Scientist: The target is the signal receiver domain of a two-component system response regulator from an unclassified Synechococcus.

Target sequence: MSSALVAIVDDDPRIQELLGAELTDLDQPHCSYCSADALLTDINNSQPALIFLDVLMPGMGGMECLQHLRQQGFGGAVVMFSALNDAELQEQAKAAGANGWMLKAALFDNVEAVLNRYLPPA

Starting nanobody, numbered sequentially along the chain: QVQLQESGGGLVQPGGSLRLSCAASGSTSSIFASGWYRQAPGKQRELVAAIYYTDYIDYADSVKGRFTISRDNAKNTVYLQMNSLKPEDTAVYYCTARLLGRRAHYWGQGTQVTVSS

Co-folded model of the target and the binder:
């Protein structure tokens, strides 16, 4: 399993726990942020290889956070994480530099495939 | 390791209600999520509702406000209360569950729900 850090950015503690439990079971190092501002404040310290970024958050939303990440030169993978299946938002995220889009409903399936797709081996 | 038994399907008039039940037995302590899928003839199977061990709940857009998923941990049973039923809700409904760290879902046999106009 990769030693790279995965970040979870979601203001819902139930979601943080669900995705965190899956990552722990896969022995994947991870950390959680309850807001976009918390991530952006810590990004240069944590240097995650992959971010699961919630779209709808209080304050700065995920789309704005993505823009800030890419403007700052963050080169890691960003997978948008949404309850909504909205094709227009998916295209906007891709255009803004997101690497993928994951529906929260996909938590019902195991997340290992998403990790394998976006995390480099070792 | 987990067996799922559905009940509560049947024939109902539009606007009516049904309550589906899914009793789980076996190694139920590690259930990450339980839920309901449905499949209408000629259509792909779709997730209707899921309830996670953290009490996070997800609904398909087509059933929000009409269907309610709930869980009774003492009985290892998940329920789907279906109100304001429409003909497009006609489908075979499958109870499903996934354990933490497992890729495979456990499935019930399915129960037919028919909403006759």
């Amino acid at each position: 399993m990769s030693s790279a850090l995965v970040a979870i950015v979601d203001d819902d503690p139930r979601i943080q726990e669900l995705l965190g439990a899956e990552l722990t079971d896969l022995d994947q190092p991870h950390c959680s942020y309850c807001s976009a501002d918390a991530l952006l404040t810590d990004i240069n310290n944590s240097q995650p290889a992959l971010i699961f970024l919630d779209v709808l958050m209080p304050g700065m939303g995920g789309m704005e956070c993505l823009q800030h990440l890419r403007q700052q030169g963050f080169g890691g993978a960003v997978v948008m994480f949404s309850a909504l299946n909205d094709a227009e938002l998916q295209e906007q995220a891709k255009a803004a530099g997101a690497n993928g889009w994951m529906l929260k409903a996909a938590l019902f399936d195991n997340v290992e495939a998403v990790l394998n797709r976006y995390l480099p081996p070792a | 390791q987990v067996q799922l038994q559905e009940s509560g399907g049947g024939l109902v008039q539009p606007g009516g209600s049904l309550r589906l039940s899914c009793a789980a037995s076996g190694s139920t302590s590690s259930i990450f999520a339980s839920g309901w899928y449905r499949q209408a003839p000629g259509k792909q199977r779709e997730l209707v509702a899921a309830i996670y061990y953290t009490d996070y709940i997800d609904y398909a857009d087509s059933v929000k406000g009409r269907f309610t998923i709930s869980r009774d941990n003492a009985k290892n049973t998940v329920y789907l209360q279906m109100n304001s039923l429409k003909p497009e809700d006609t489908a075979v409904y499958y109870c499903t569950a996934r354990l933490l760290g497992r890729r495979a879902h456990y499935w019930g046999q399915g129960t037919q729900v028919t909403v006759s106009s």

Colleague: All structures and changes in binding here are computed, not measured.

Scientist: The first variant makes Y53F and D55M in the nanobody's CDR2. Y53 lies against target E17 and L18, and D55 has a backbone hydrogen bond with target R14.

Colleague: The calculation strongly disfavors it and finds no reliable pose. Losing a hydroxyl and a charge may suit this polar patch poorly.

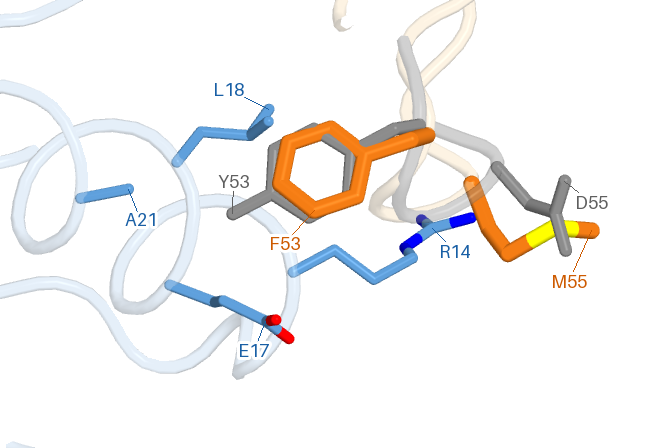
Y53F and D55M overlaid on the baseline pose near target R14, E17 and L18, with old side chains gray, new ones orange and target residues blue. These views use one predicted model apiece and draw its polar contacts as dashes; the description keeps to bonds found in a majority of the models.

Scientist: What about F32L, Y56R and R103Q? F32 in CDR1 touches target L18 and E22, Y56 covers target R14, I15 and L18, and R103 in CDR3 forms a salt bridge with target E112.

Colleague: The predicted effect is strongly negative, with the placement uncertain. Two aromatic rings and a charge pair go together, so I can't single out one cause.

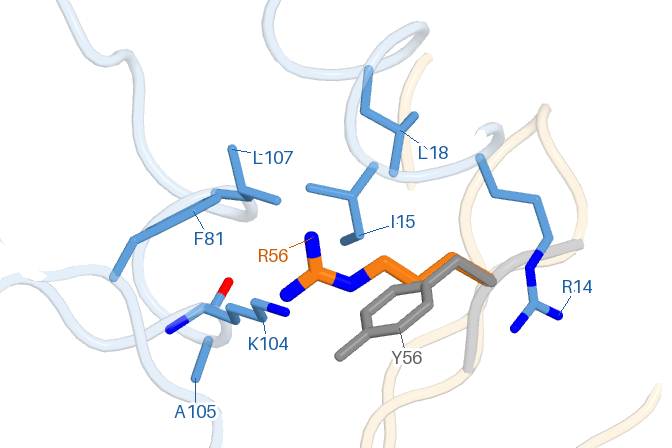
Y56R overlaid on the baseline pose near target R14, I15, L18 and K104.

Scientist: And F32H, D55N and T96R? The first two alter the contacts with target L18, E22 and R14, while T96 in CDR3 meets target F108.

Colleague: This is predicted to weaken binding greatly, and no dependable pose emerges. A long, charged arginine may fit badly beside target F108.

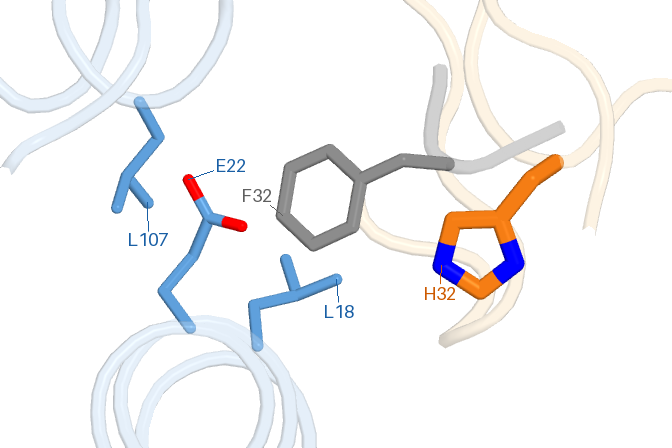
F32H overlaid on the baseline pose near target L18, E22 and L107.

Scientist: R102F changes a CDR3 residue with no lasting target contact.

Colleague: It is heavily disfavored by the calculation, leaving no trustworthy pose. The contacts don't explain why.

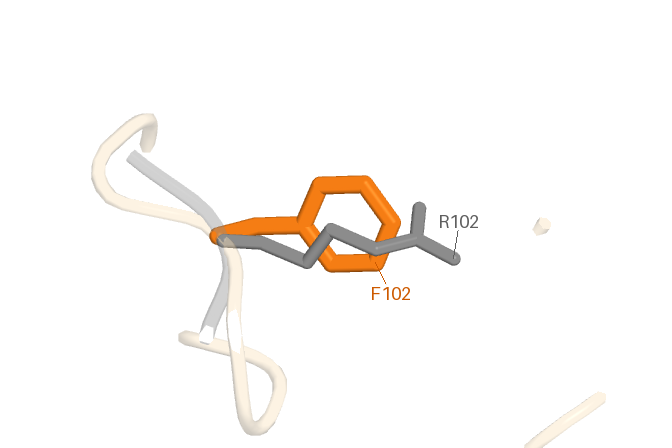
R102F overlaid on the baseline pose, with no target residue close enough to draw.

Scientist: Next are A33G, T54N and T96Y. A33 and T96 both touch target F108, and T54 rests on target R14, E17 and L18.

Colleague: The predicted effect is very negative, with no convincing pose. Both variants enlarging binder position 96 fare badly, suggesting limited room, though neither isolates it.

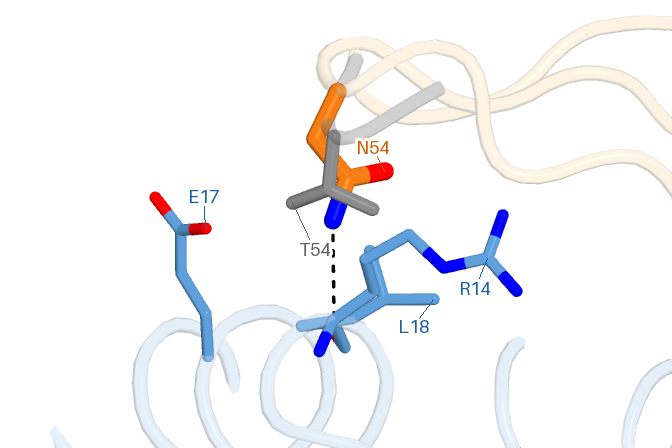
T54N beside target R14, E17 and L18.

Scientist: How about F32V with Y53F? Both original rings lean on target L18.

Colleague: Predicted binding is far weaker, and the pose is unresolved. Valine may be too short to replace the ring, but Y53F could also contribute.

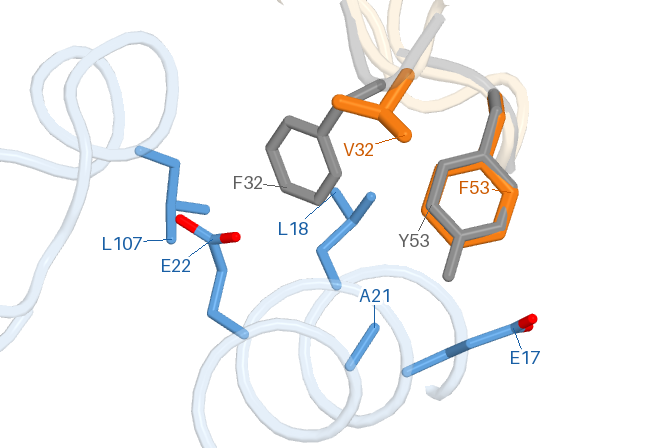
F32V and Y53F overlaid on the baseline pose near target E17, L18 and E22.

Scientist: D58L replaces a CDR2 aspartate that touches target A105.

Colleague: The calculation favors it, so it becomes the baseline. L58 reaches target K104 as well as A105, plausibly helped by nonpolar contact with the lysine's carbon chain. Binder R98 gains a salt bridge with target D109, and target F108 trades binder A33, Y37 and A50 for Y56.

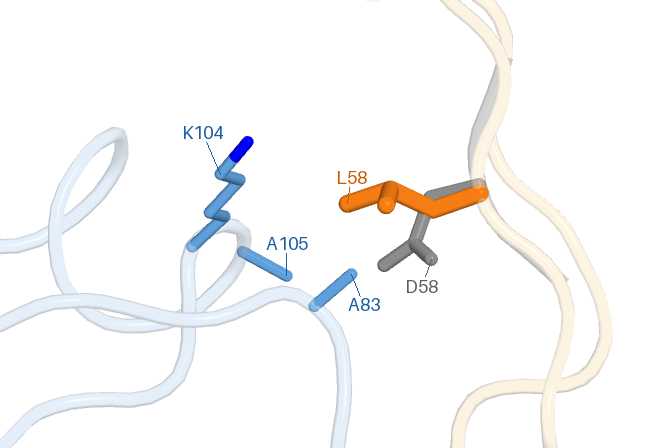
D58L beside target A83, K104 and A105.

Scientist: Then D55G and L58A, changing the residue bonded to target R14 and the leucine against target K104 and A105?

Colleague: The predicted effect is large and negative. G55 only grazes target R14, A58 keeps just target A105, and the bridge from binder R98 to target D109 disappears. The smaller side chains probably give CDR2 less support.

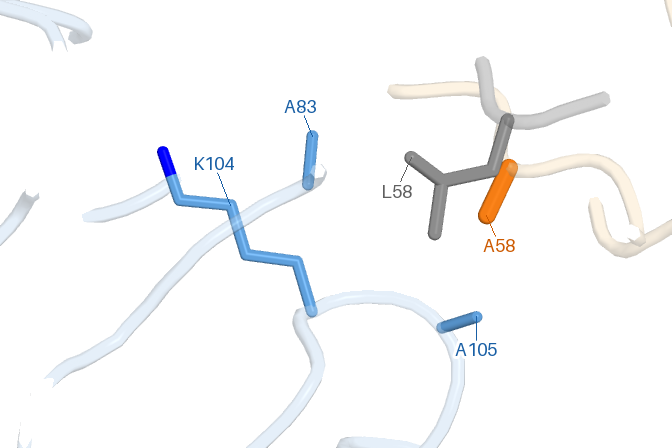
L58A beside target A83, K104 and A105.

Scientist: What of A33G with L100R? A33 now has no stable contact, and L100 in CDR3 sits against target A21.

Colleague: The pair is predicted to strengthen binding and is carried forward. R100 keeps target A21 and adds a salt bridge with target D25, while G33 makes no steady contact. The charge pairing is the likelier explanation, though it isn't tested alone.

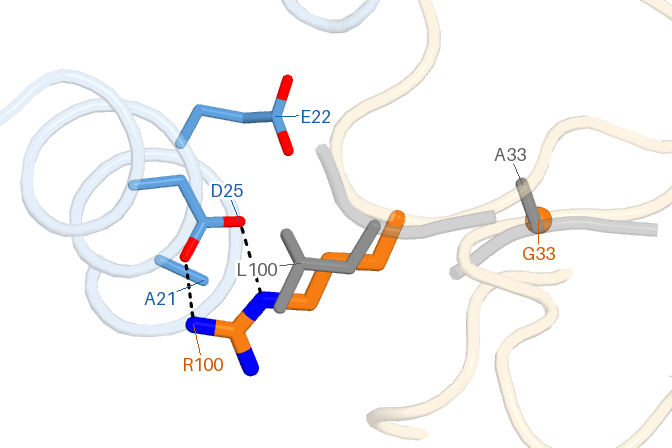
L100R and A33G with target A21, E22 and D25.

Scientist: Now F32P, Y52H and Y56K. All three original rings touch target L18 and F108, and Y56 also hydrogen-bonds to target K104.

Colleague: The calculation disfavors this by a wide margin and cannot settle on a pose. Much of the cover over those hydrophobic residues is probably lost, and K56 would bring positive charge near target R14 and K104.

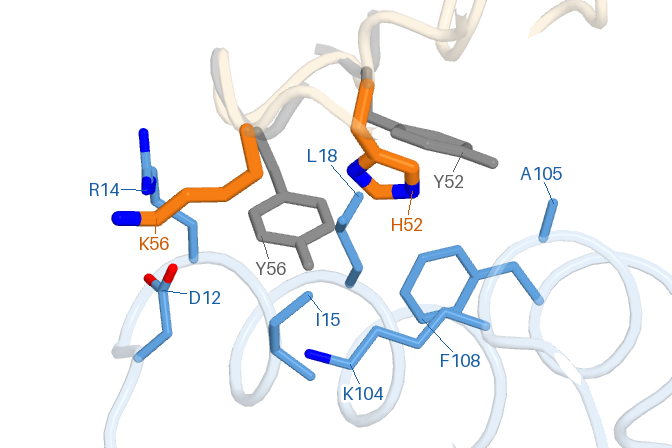
Y56K and Y52H overlaid on the baseline pose near target R14, L18, K104 and F108.

Scientist: What happens with Y52F, L58D and R102E? Y52 contacts target L18 and F108, L58 contacts target K104 and A105, and R102 has no steady partner.

Colleague: The predicted effect is positive, making this the baseline. F52 adds target L107, D58 keeps only target A105, and E102 brushes target N110. Binder F32 reaches target L107, and framework Y37 and L47 meet target F108. Better hydrophobic packing may outweigh the loss of binder Y56's hydrogen bond and R98's bridge to target D109, but the credit can't be divided here.

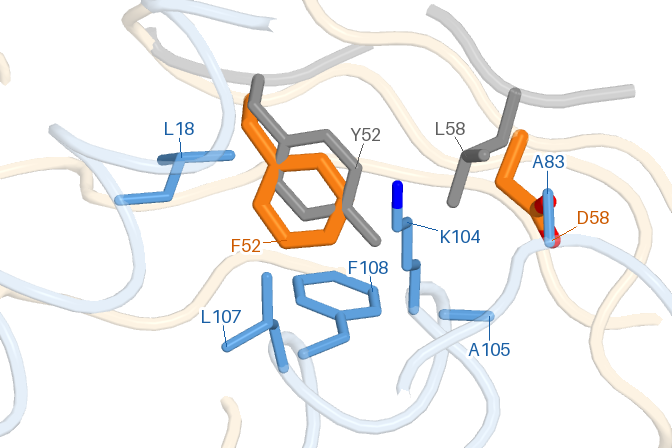
Y52F and L58D near target L18, A105, L107 and F108.

Scientist: And F32H, D55G and H105N? F32 touches target L18, E22 and L107, D55 bonds to target R14, and H105 in CDR3 lies against target F108, hydrogen-bonding to its backbone.

Colleague: Binding is predicted to weaken sharply. H32 hydrogen-bonds to target E22 but loses L107, and G55 retains the backbone bond. N105 scarcely reaches target F108, and binder Y56 leaves target R14 and L18. The new polar contact apparently cannot repay the lost packing.

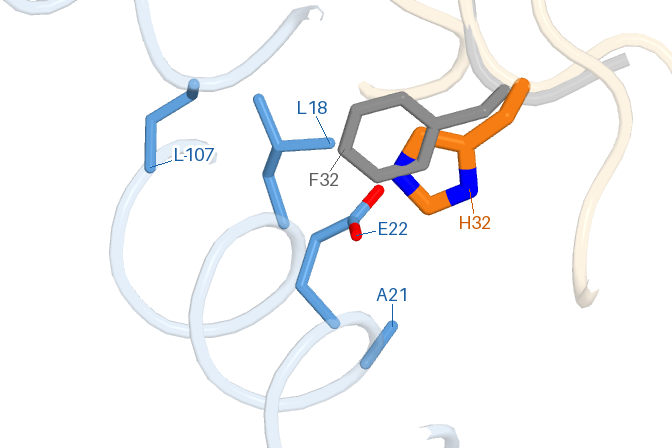
F32H near target L18, E22 and L107.

Scientist: Consider F52Y, D58V and E102Q. F52 sits on target L18, L107 and F108, D58 on target A105, and E102 just skims target N110.

Colleague: The calculation disfavors it. Y52 adds hydrogen bonds to the target backbone at K104, A105 and F108, V58 keeps target A105, and Q102 has no steady contact. Binder T54 and D55 lose their bonds to target R14, which may be the cost.

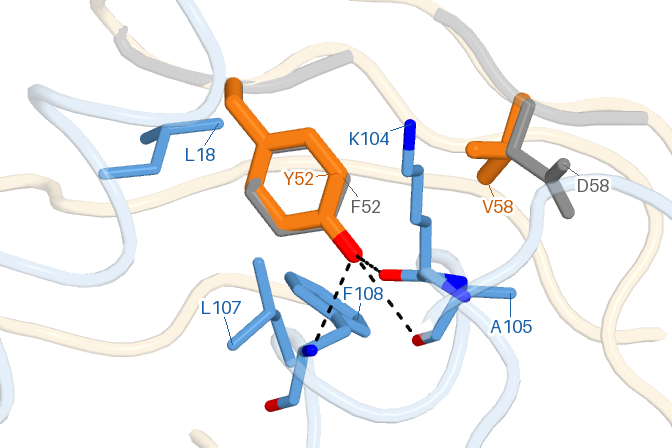
F52Y and D58V near target L18, K104, A105 and F108.

Scientist: What does F52Y do alone, at that same hydrophobic patch?

Colleague: The predicted effect is negative. Y52 bonds to the backbone of target F108, but binder F32 loses target L107, T54 its bond to target R14, and Y56 its contact with target K104. Accommodating the hydroxyl seems to disturb the neighbors.

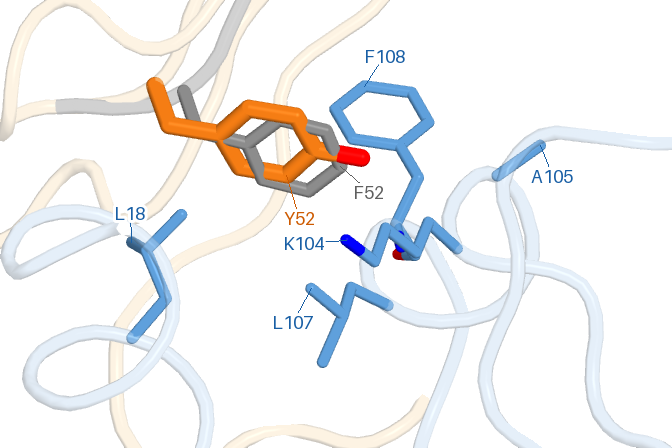
F52Y near target L18, L107 and F108.

Scientist: How about G35W and R100H? G35 in CDR1 is barely in reach of target F108, and R100 touches target A21 and pairs with target D25.

Colleague: It is strongly disfavored by the calculation. The pose shifts, W35 meets target D109, and H100 has no steady contact. Binder Y37 and L47 lose target F108. Tryptophan may crowd the site, while histidine is shorter than arginine and mostly uncharged.

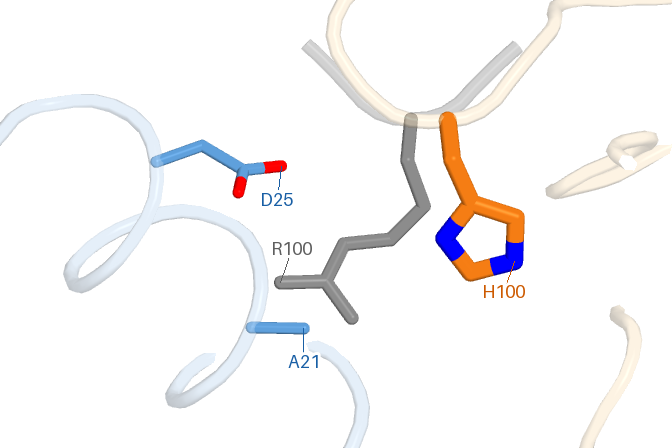
R100H near target A21 and D25.

Scientist: And G35N with D55E, changing the glycine near target F108 and the aspartate bonded to target R14?

Colleague: Predicted binding falls steeply. E55 keeps the backbone bond, and N35 finds no steady partner. Again binder Y37 and L47 lose target F108, and F32 loses target L107. That shared pattern suggests binder position 35 has little room for a side chain.

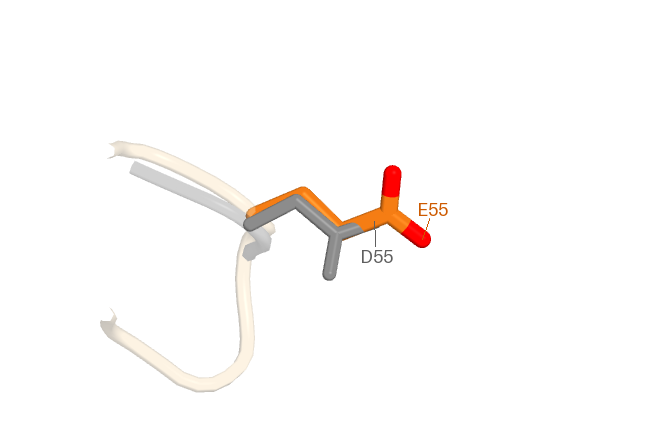
D55E, with no target residue close enough to draw.

Scientist: Which design comes out best overall?

Colleague: The one carrying A33G, Y52F, L100R and R102E, with aspartate restored at binder position 58. It is strongly favored over the start and has a confidently modelled interface.

Final nanobody: QVQLQESGGGLVQPGGSLRLSCAASGSTSSIFGSGWYRQAPGKQRELVAAIFYTDYIDYADSVKGRFTISRDNAKNTVYLQMNSLKPEDTAVYYCTARLRGERAHYWGQGTQVTVSS

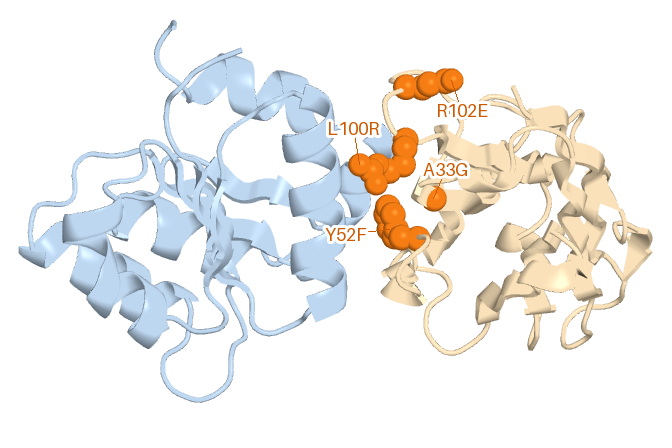
The final complex, with the target pale blue, the binder pale orange and side chains that differ from the start as orange spheres.

Scientist: So what does this target want from a binder?

Colleague: The predictions favor hydrophobic cover for target L18, L107 and F108, centered on binder F32 and F52, with phenylalanine preferred to tyrosine at 52. Binder Y37, L47, A50, T96 and H105 surround target F108, while Y53 through Y56 hold the helix bearing target R14 and L18. They also favor arginines at binder positions 98, 100 and 103, pairing with target E22, D25 and E112. Binder position 58 can take leucine or aspartate, depending on context.

Avoid phenylalanine at binder position 102, and avoid buying hydrogen bonds at the expense of packing. On evidence from combined substitutions only, the predictions also discourage enlarging binder G35 or T96 and replacing F32, D55 or Y56.